Designing a minibinder against an ester cyclase

The target is an ester cyclase from Actinomycetota: MSEDNKRLVRRALEEMYGQGDVALADEVVHADFVDHEPGHPSGPTGAESVKQTVQRLRSSFGDLRFDVQDEIAEGDKVVQRVIMSGRHTGPLMGSEPTGREFAVRHVYIWRIAEGKIVEHWGIRDDLGHLHQLGLLGASG

The starting binder is: SELSEEDLEEQFYMFIRIVKQHNAEDKVKDYFGFDDIDELEEAFKKDPRKFSKEFSANQNELLESLQQ

Predicted complex (target, then binder):
């Protein structure tokens, strides 16, 4: 049901990604999971892809939070309009932490099958994120 | 400190993701002289450290061109 799908995705976003409950991936992520916006093209697939993403976010950012602004479900898809916020407290792509706070606007689209998350598309403001952290033009 | 190969890969693929998000694949030829993004990626994979040293300024210029 669309409401069950919203609850699943909201729990995944807030608990798994936001609070770092990596083990939740084994419960809520489908074995055939595909991320169309992977952080690294040669990274793991399925639930391991999600675990890697969670671990990378936690290693770089403190006070990480995902605030859902809108959530729309239809059929097997859930769309979330989200503000992702945090502080740059750990290494990021080799850069030392800047201590800067950030808040960027994202849109996530999830597909649900068999009560589990099976696909992800994301529109992320990566350029704005790097700008807020002061990392544009910071190559050595 | 020296960037690890993993750091170089994360930076490169973040750059690629931004280029695609902004529909800026056409700028690859202008800023790098490669025919397309696939050739750029092949060049990176061949020698990531050499690529980074040679092309980091070009990457920065392209990203700055995307700022409004």
């Amino acid at each position: 049901m669309s409401e069950d799908n919203k609850r699943l995705v909201r729990r995944a976003l807030e608990e798994m990604y936001g609070q770092g409950d990596v083990a939740l991936a084994d419960e809520v992520v489908h074995a055939d999971f595909v991320d169309h916006e992977p952080g690294h093209p040669s990274g793991p697939t399925g639930a391991e892809s999600v675990k890697q993403t969670v671990q990378r976010l936690r290693s770089s950012f403190g006070d990480l939070r995902f605030d859902v602004q809108d959530e729309i479900a239809e059929g097997d898809k859930v769309v979330q309009r989200v503000i992702m916020s945090g502080r740059h407290t750990g290494p990021l792509m080799g850069s030392e932490p800047t201590g800067r706070e950030f808040a960027v606007r994202h849109v996530y689209i999830w597909r649900i099958a068999e009560g589990k998350i099976v696909e992800h598309w994301g529109i992320r403001d990566d350029l704005g994120h790097l700008h807020q952290l002061g990392l544009l033009g910071a190559s050595g | 400190s020296e960037l690890s190969e993993e750091d170089l890969e994360e930076q490169f693929y973040m750059f690629i993701r931004i280029v695609k998000q902004h529909n800026a694949e056409d700028k690859v030829k202008d800023y790098f002289g490669f025919d397309d993004i696939d050739e750029l990626e092949e060049a990176f994979k061949k020698d990531p450290r050499k690529f980074s040293k040679e092309f980091s300024a070009n990457q920065n210029e392209l990203l700055e061109s995307l700022q409004q």

All structures here are computed, so every effect on binding is a prediction rather than a measurement.

1. Q: D7, in the binder's first helix, rests against target M93 and G94 and hydrogen-bonds to the G94 backbone. Is D7→I worth synthesizing for tighter binding? A: Probably not; predicted binding looks unchanged. Isoleucine touches the same residues without the hydrogen bond. Binder Q21 gains contact with target D126, while binder E6 and E10 lose their salt bridges to target R56. The starting sequence remains the working design.

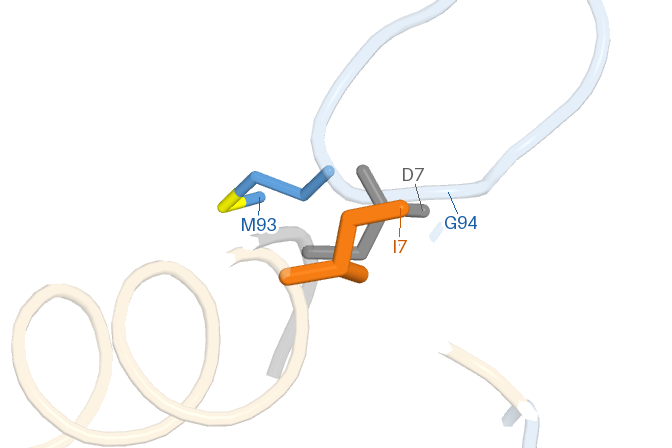
D7→I beside target M93 and G94, with the old side chain gray, the new one orange and target residues blue. These views use one predicted model apiece and draw its polar contacts as dashes; the discussion ignores those that don't recur across predictions.

2. Q: In the binder's first helix, E6 forms a salt bridge with target R56, E9 grazes target H40, and R17 pairs with target D126 and hydrogen-bonds to the target's P38 backbone. Should E6→L + E9→D + R17→E be avoided? A: Yes, predicted binding drops sharply. L6 and E17 make no lasting contact, D9 still only grazes, and binder D7 lets go of target M93 and G94. Placing a negative charge near target D126 is a plausible cause, though the mutations are not separated.

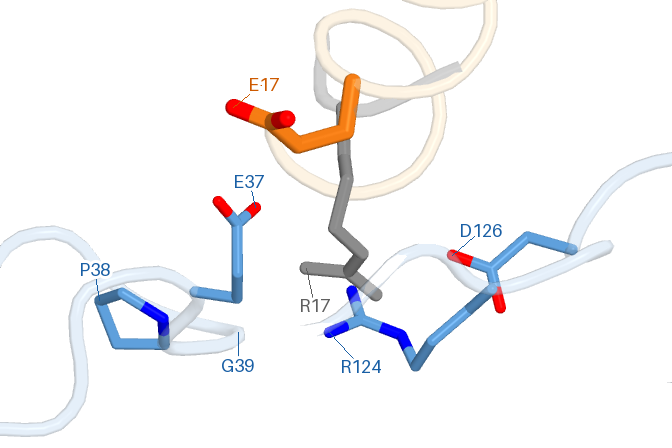
R17→E with target E37, P38, G39, R124 and D126.

3. Q: Binder E10 makes a salt bridge with target R56 and lies against target M93. Is binding worse or better with E10→F? A: Worse, in the model. The ring touches target G39, R56 and M93, but the salt bridge is gone and binder D7 loses its hold on target G94. Added packing apparently does not make up for these polar interactions.

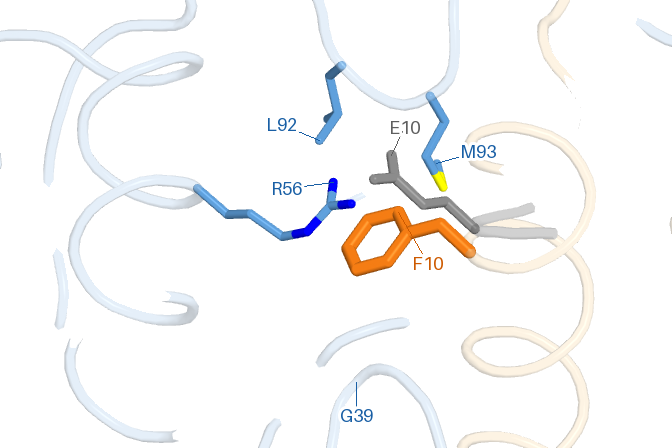
E10→F among target G39, R56, L92 and M93.

4. Q: Binder E10 pairs with target R56, binder H22 touches target L127, and L63, in the binder's fourth helix, meets target L127 and L136. Is E10→Q + H22→N + L63→K worth making? A: No, it is predicted to bind worse. Q10 touches target H40 and M93 but cannot form the salt bridge, while N22 and K63 scarcely reach the leucines. Losing both a charge pair and nonpolar packing probably outweighs binder Q21's new contacts with target G122 and I123.

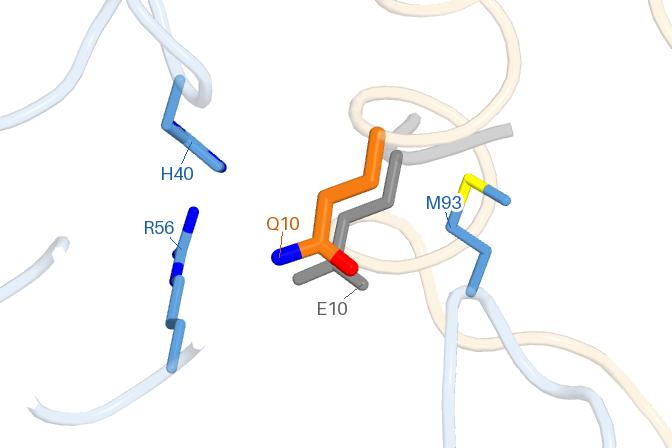
E10→Q with target H40, R56 and M93.

5. Q: Binder E6 pairs with target R56, binder I18 sits against target D126 and L127, and binder Q21 brushes target R124 and D126. Should we avoid E6→H + I18→A + Q21→R? A: Yes, modelled binding falls steeply. The binder cannot be placed reliably, so there are no new contacts to interpret. Alanine may leave a gap beside target L127, but any of the three mutations could contribute.

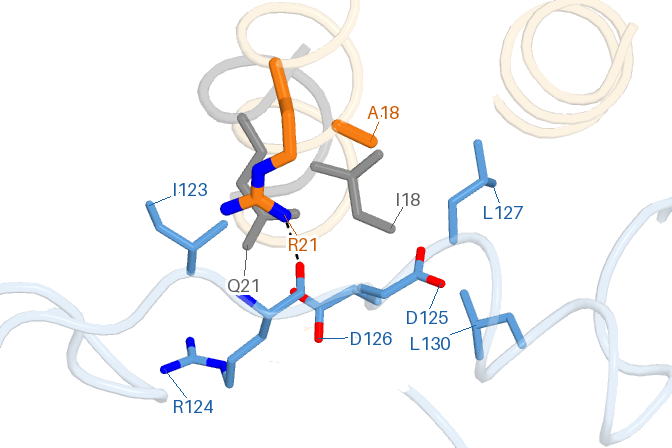
Q21→R and I18→A near target R124, D126, L127 and L130.

6. Q: Binder Q11 touches target M93 and hydrogen-bonds to its backbone, binder I18 meets target D126 and L127, and N60, in the binder's fourth helix, touches target G137. Is binding worse or better with Q11→Y + I18→Y + N60→S? A: Much worse, by prediction, with no trustworthy bound arrangement. Two bulky tyrosines might crowd the contact face of the first helix, although that remains a guess.

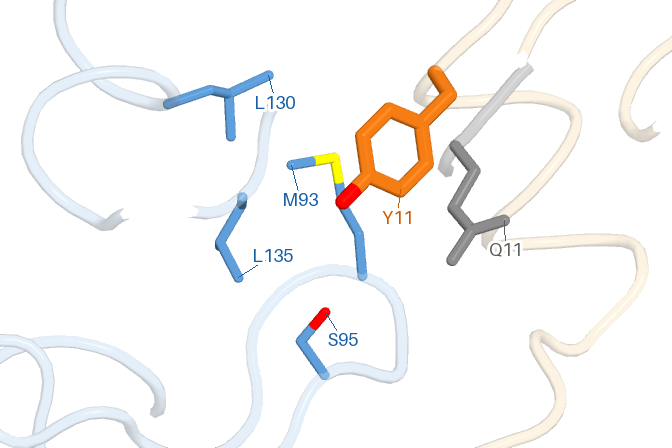
Q11→Y with target M93, S95, L130 and L135.

7. Q: Binder Q11 lies against target M93 and bonds to its backbone. Is Q11→R worth synthesizing if we want tighter binding? A: Yes, likely worth it; predicted binding improves. Arginine keeps both interactions and adds a hydrogen bond to target S95. Its greater length and several hydrogen-bond donors probably let it engage more of this target loop. The mutation is carried forward in the new working design.

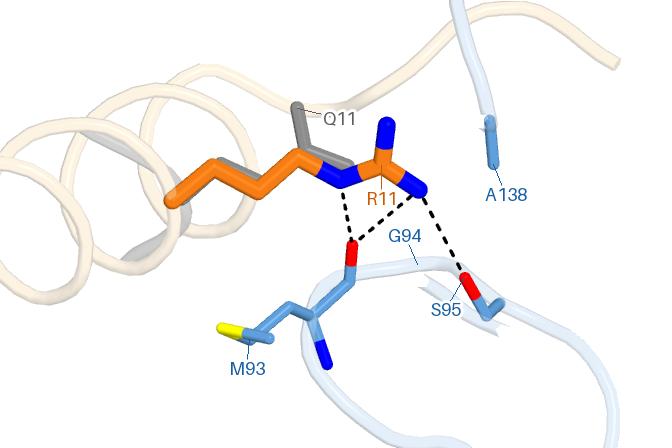
Q11→R beside target M93, G94 and S95.

8. Q: Binder R11 now touches target M93 and hydrogen-bonds to both that residue's backbone and target S95. Should R11→I be avoided? A: Yes, computed binding drops. Isoleucine still touches target M93, but its side chain can make neither hydrogen bond. Elsewhere, binder Q21 loses a bond to target D126. Nonpolar contact alone seems a poor substitute for arginine's polar tip, so R11 stays.

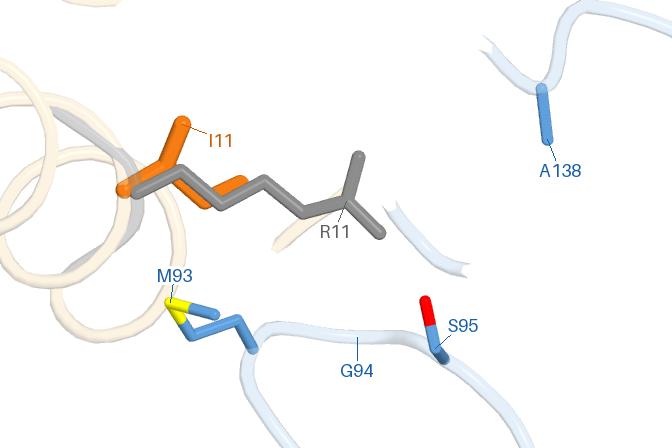
R11→I beside target M93, G94 and S95.

9. Q: Binder Y13 leans on target P41, binder N60 touches target G137 and hydrogen-bonds to target S139, and binder L66 skims target L127. Is binding worse or better with Y13→E + N60→F + L66→D? A: Far worse, the model predicts. E13 still meets target P41, F60 reaches target L130 and L136, and D66 has no stable partner. Binder L63 loses target L127 and L136, suggesting that the large ring or the nearby new charge unsettles the fourth helix.

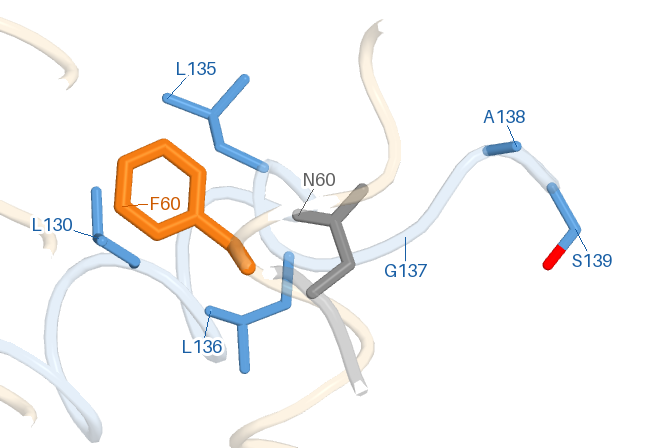
N60→F with target L130, L136, G137 and S139.

10. Q: L3, in the binder's opening loop, touches target G94, binder I18 meets target D126 and L127, and binder L63 meets target L127 and L136. Does L3→N + I18→R + L63→M merit synthesis? A: No, it is expected to bind far worse. No dependable complex emerges. Arginine could in principle pair with target D126, but partly burying its charge against target L127 may be costly. The other two mutations could share the blame.

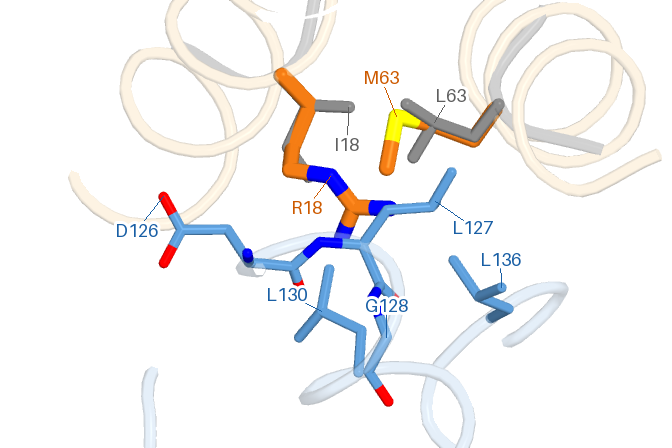
I18→R and L63→M overlaid on the earlier design's pose, near target D126, L127 and L136.

11. Q: Binder R17 pairs with target D126 and bonds to the backbone of target P38 and G39. Binder I18 touches target D126 and L127, and binder Q21 now hydrogen-bonds to target D126 and the target's R124 backbone. Should R17→I + I18→K + Q21→H be avoided? A: Yes, predicted binding is much weaker, and the binder's placement becomes uncertain. A nonpolar residue replaces a charged one and the reverse happens next door, which plausibly mismatches both sites.

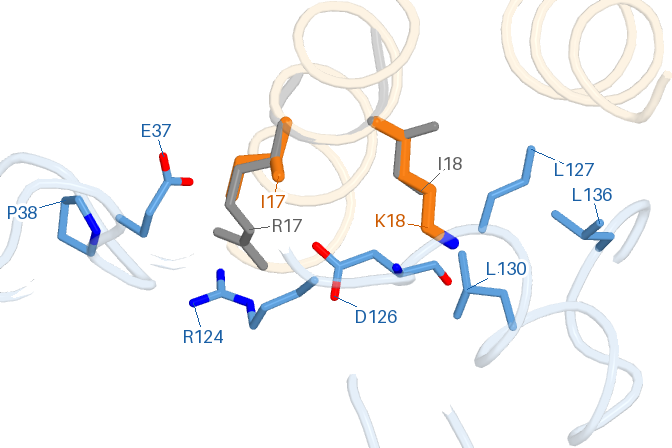
R17→I and I18→K overlaid on the earlier design's pose, near target P38, R124, D126 and L127.

12. Q: Binder E6 pairs with target R56, binder N60 contacts target G137 and S139, and binder E64 just reaches target G137. Is binding worse or better with E6→Y + N60→L + E64→V? A: Better, by prediction. Y6 lies against target H40 and R56, makes a backbone hydrogen bond with H40, and hydrogen-bonds to target Q52. On the fourth helix, L60 and V64 both settle against target L136. The tyrosine's broader contacts and the added nonpolar packing seem to outweigh the lost salt bridge and hydrogen bonds, though no single mutation can take the credit. All three join R11 in the working design.

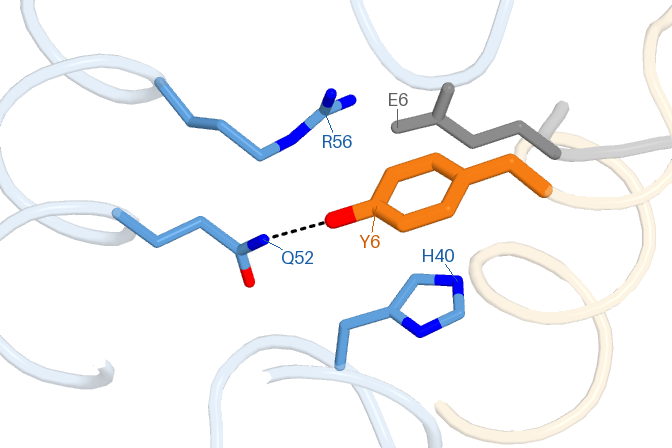
E6→Y with target H40, Q52 and R56.

13. Q: N58, in the binder's fourth helix, has no persistent contact with the target. Is N58→S worth making for tighter binding? A: No, it is predicted to bind much worse. Serine only brushes target A138, yet the binder shifts. Binder Y6 loses its bond to target Q52 and binder R11 its bond to the target's M93 backbone, while binder D7 and E10 gain polar contacts. The contacts at position 58 do not explain this shift.

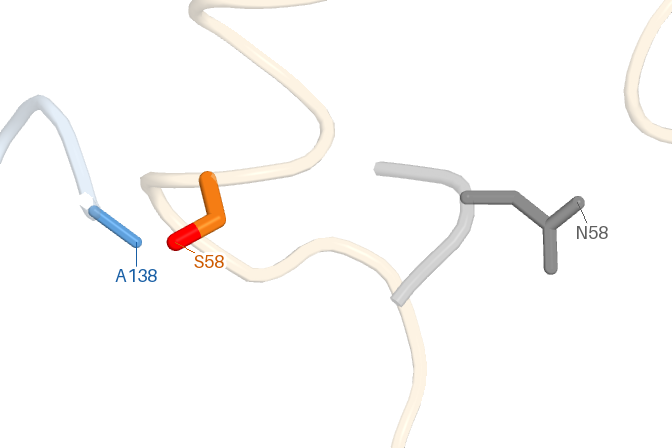
N58→S near target A138, with the old binder overlaid on the new pose.

14. Q: Binder L3 touches target G94, and binder R11 bonds to target M93 and S95. Q67, in the binder's tail, hydrogen-bonds to target H131 and touches target L136. Should we steer clear of L3→S + R11→N + Q67→I? A: Yes, computed binding drops a long way. S3 loses contact, N11 touches target M93 without hydrogen bonds, and I67 moves to target L127. New polar contacts elsewhere do not compensate. Asparagine is probably too short to replace arginine, though its share of the loss is unknown.

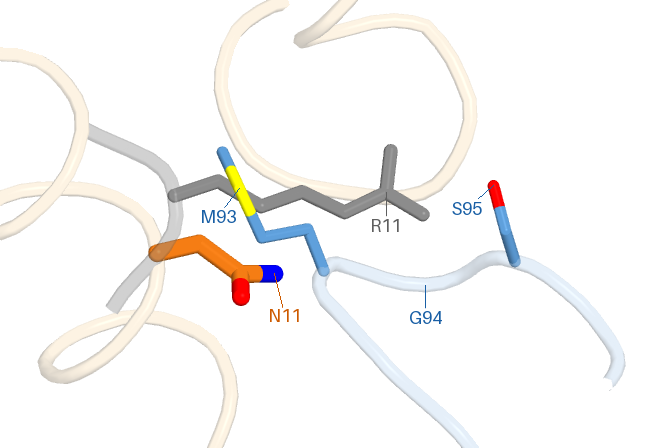
R11→N beside target M93, G94 and S95.

15. Q: Binder I18 nestles against target D126 and L127. Is binding worse or better with I18→F alone? A: Much worse, in the model. Phenylalanine keeps both neighbors and adds target L130. However, binder Y6 loses its bond to target Q52, binder R17 its bond to the target's P38 backbone, and binder L60 its contact with target L136. The larger ring may act as a wedge, gaining local contact while disturbing the fit elsewhere.

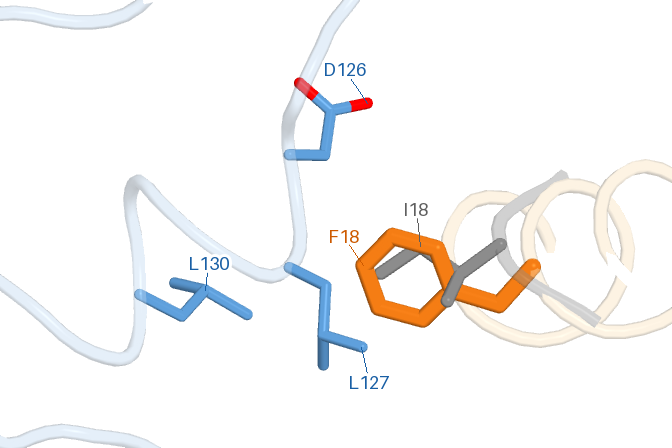
I18→F with target D126, L127 and L130.

16. Q: Binder Y6 engages target H40, Q52 and R56, while binder I18 and L63 both lie against target L127. Is Y6→L + I18→R + L63→A worth synthesizing? A: No, far weaker binding is predicted, and the model finds no convincing placement. Removing the tyrosine, adding charge beside a target leucine and shortening a nonpolar contact could each hurt, but their effects cannot be told apart.

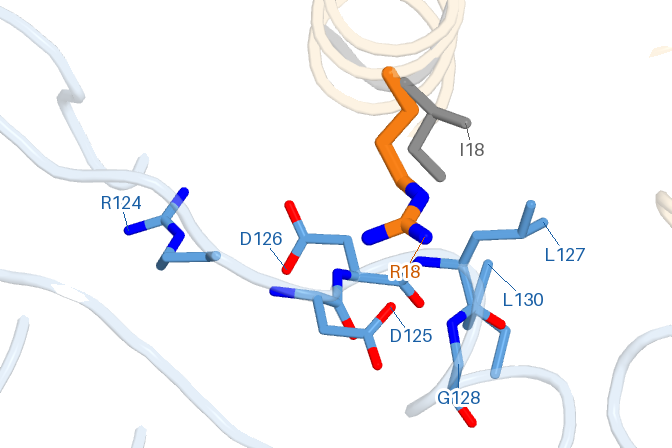
I18→R overlaid on the earlier design's pose, near target R124, D126, L127 and L130.

17. Q: Binder R11 bonds to target M93 and S95, binder Y13 rests on target P41, and binder L60 touches target L136. Should R11→F + Y13→Q + L60→F be avoided? A: Yes, expected binding falls greatly, leaving no reliable complex to inspect. Like isoleucine in design 8, phenylalanine cannot supply the side-chain hydrogen bonds of R11, which may account for part of the loss.

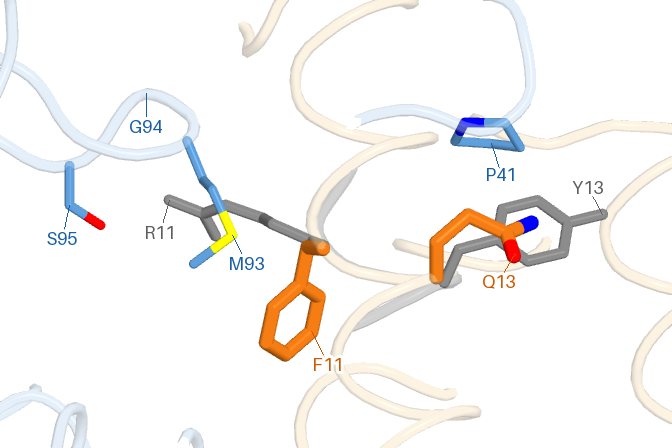
R11→F and Y13→Q overlaid on the earlier design's pose, near target P41, M93 and S95.

18. Q: Binder M14 spans target M93, D126 and L130, binder L63 meets target L127 and L136, and binder Q67 contacts target H131 and L136. Is binding worse or better with M14→I + L63→I + Q67→L? A: Worse, as modelled. I14 no longer reaches target L130, I63 only skims target L127 and L130, and L67 touches target L127 but gives up the hydrogen bond to H131. Positions 14 and 63 remain nonpolar, so reach and shape may matter as much as hydrophobicity.

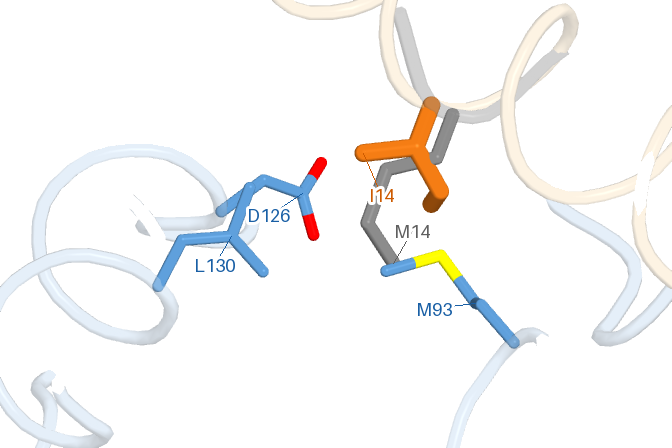
M14→I with target M93, D126 and L130.

The best design by prediction is design 12, which carries E6→Y + Q11→R + N60→L + E64→V and forms a confidently modelled interface: SELSEYDLEERFYMFIRIVKQHNAEDKVKDYFGFDDIDELEEAFKKDPRKFSKEFSANQLELLVSLQQ

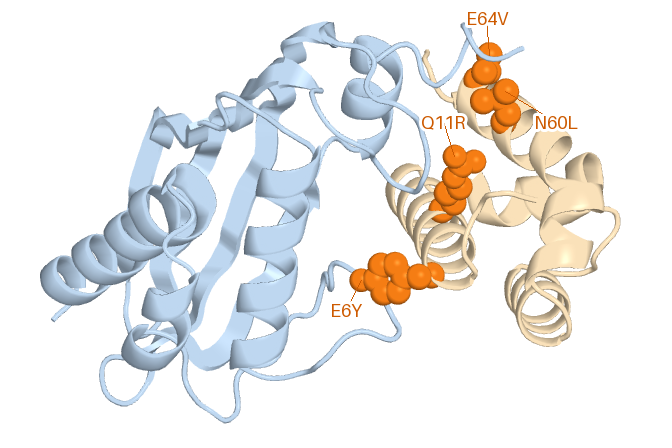
The whole final complex, with the target pale blue, the binder pale orange and side chains that differ from the start as orange spheres.

What does this target want from a binder? Along the first helix, the predictions favor a mix of polar anchors and well-sized nonpolar side chains. The clearest case is arginine at 11, which hydrogen-bonds to the target's M93 backbone and S95 and is the only mutation to improve predicted binding by itself. Glutamate at 10 suits target R56, and isoleucine at 18 fits against target D126 and L127. With less certainty, because they were changed only in combinations, the predictions favor tyrosine at 6 for target H40, Q52 and R56, tyrosine at 13 for target P41, methionine at 14 between target M93 and L130, and arginine at 17 for target D126 and P38.

On the fourth helix, again from combined mutations, they favor medium-sized aliphatic residues: binder L60, L63 and V64 gathered around target L136, followed by binder Q67 bonding to target H131.

They argue against removing the polar groups at binder positions 10, 11 and 17, or putting charge against the target's leucines. Every design that replaces binder I18, whether with a smaller, aromatic or charged residue, fares far worse. Even binder N58 is best kept, since a residue with no lasting target contact can still affect the predicted fit.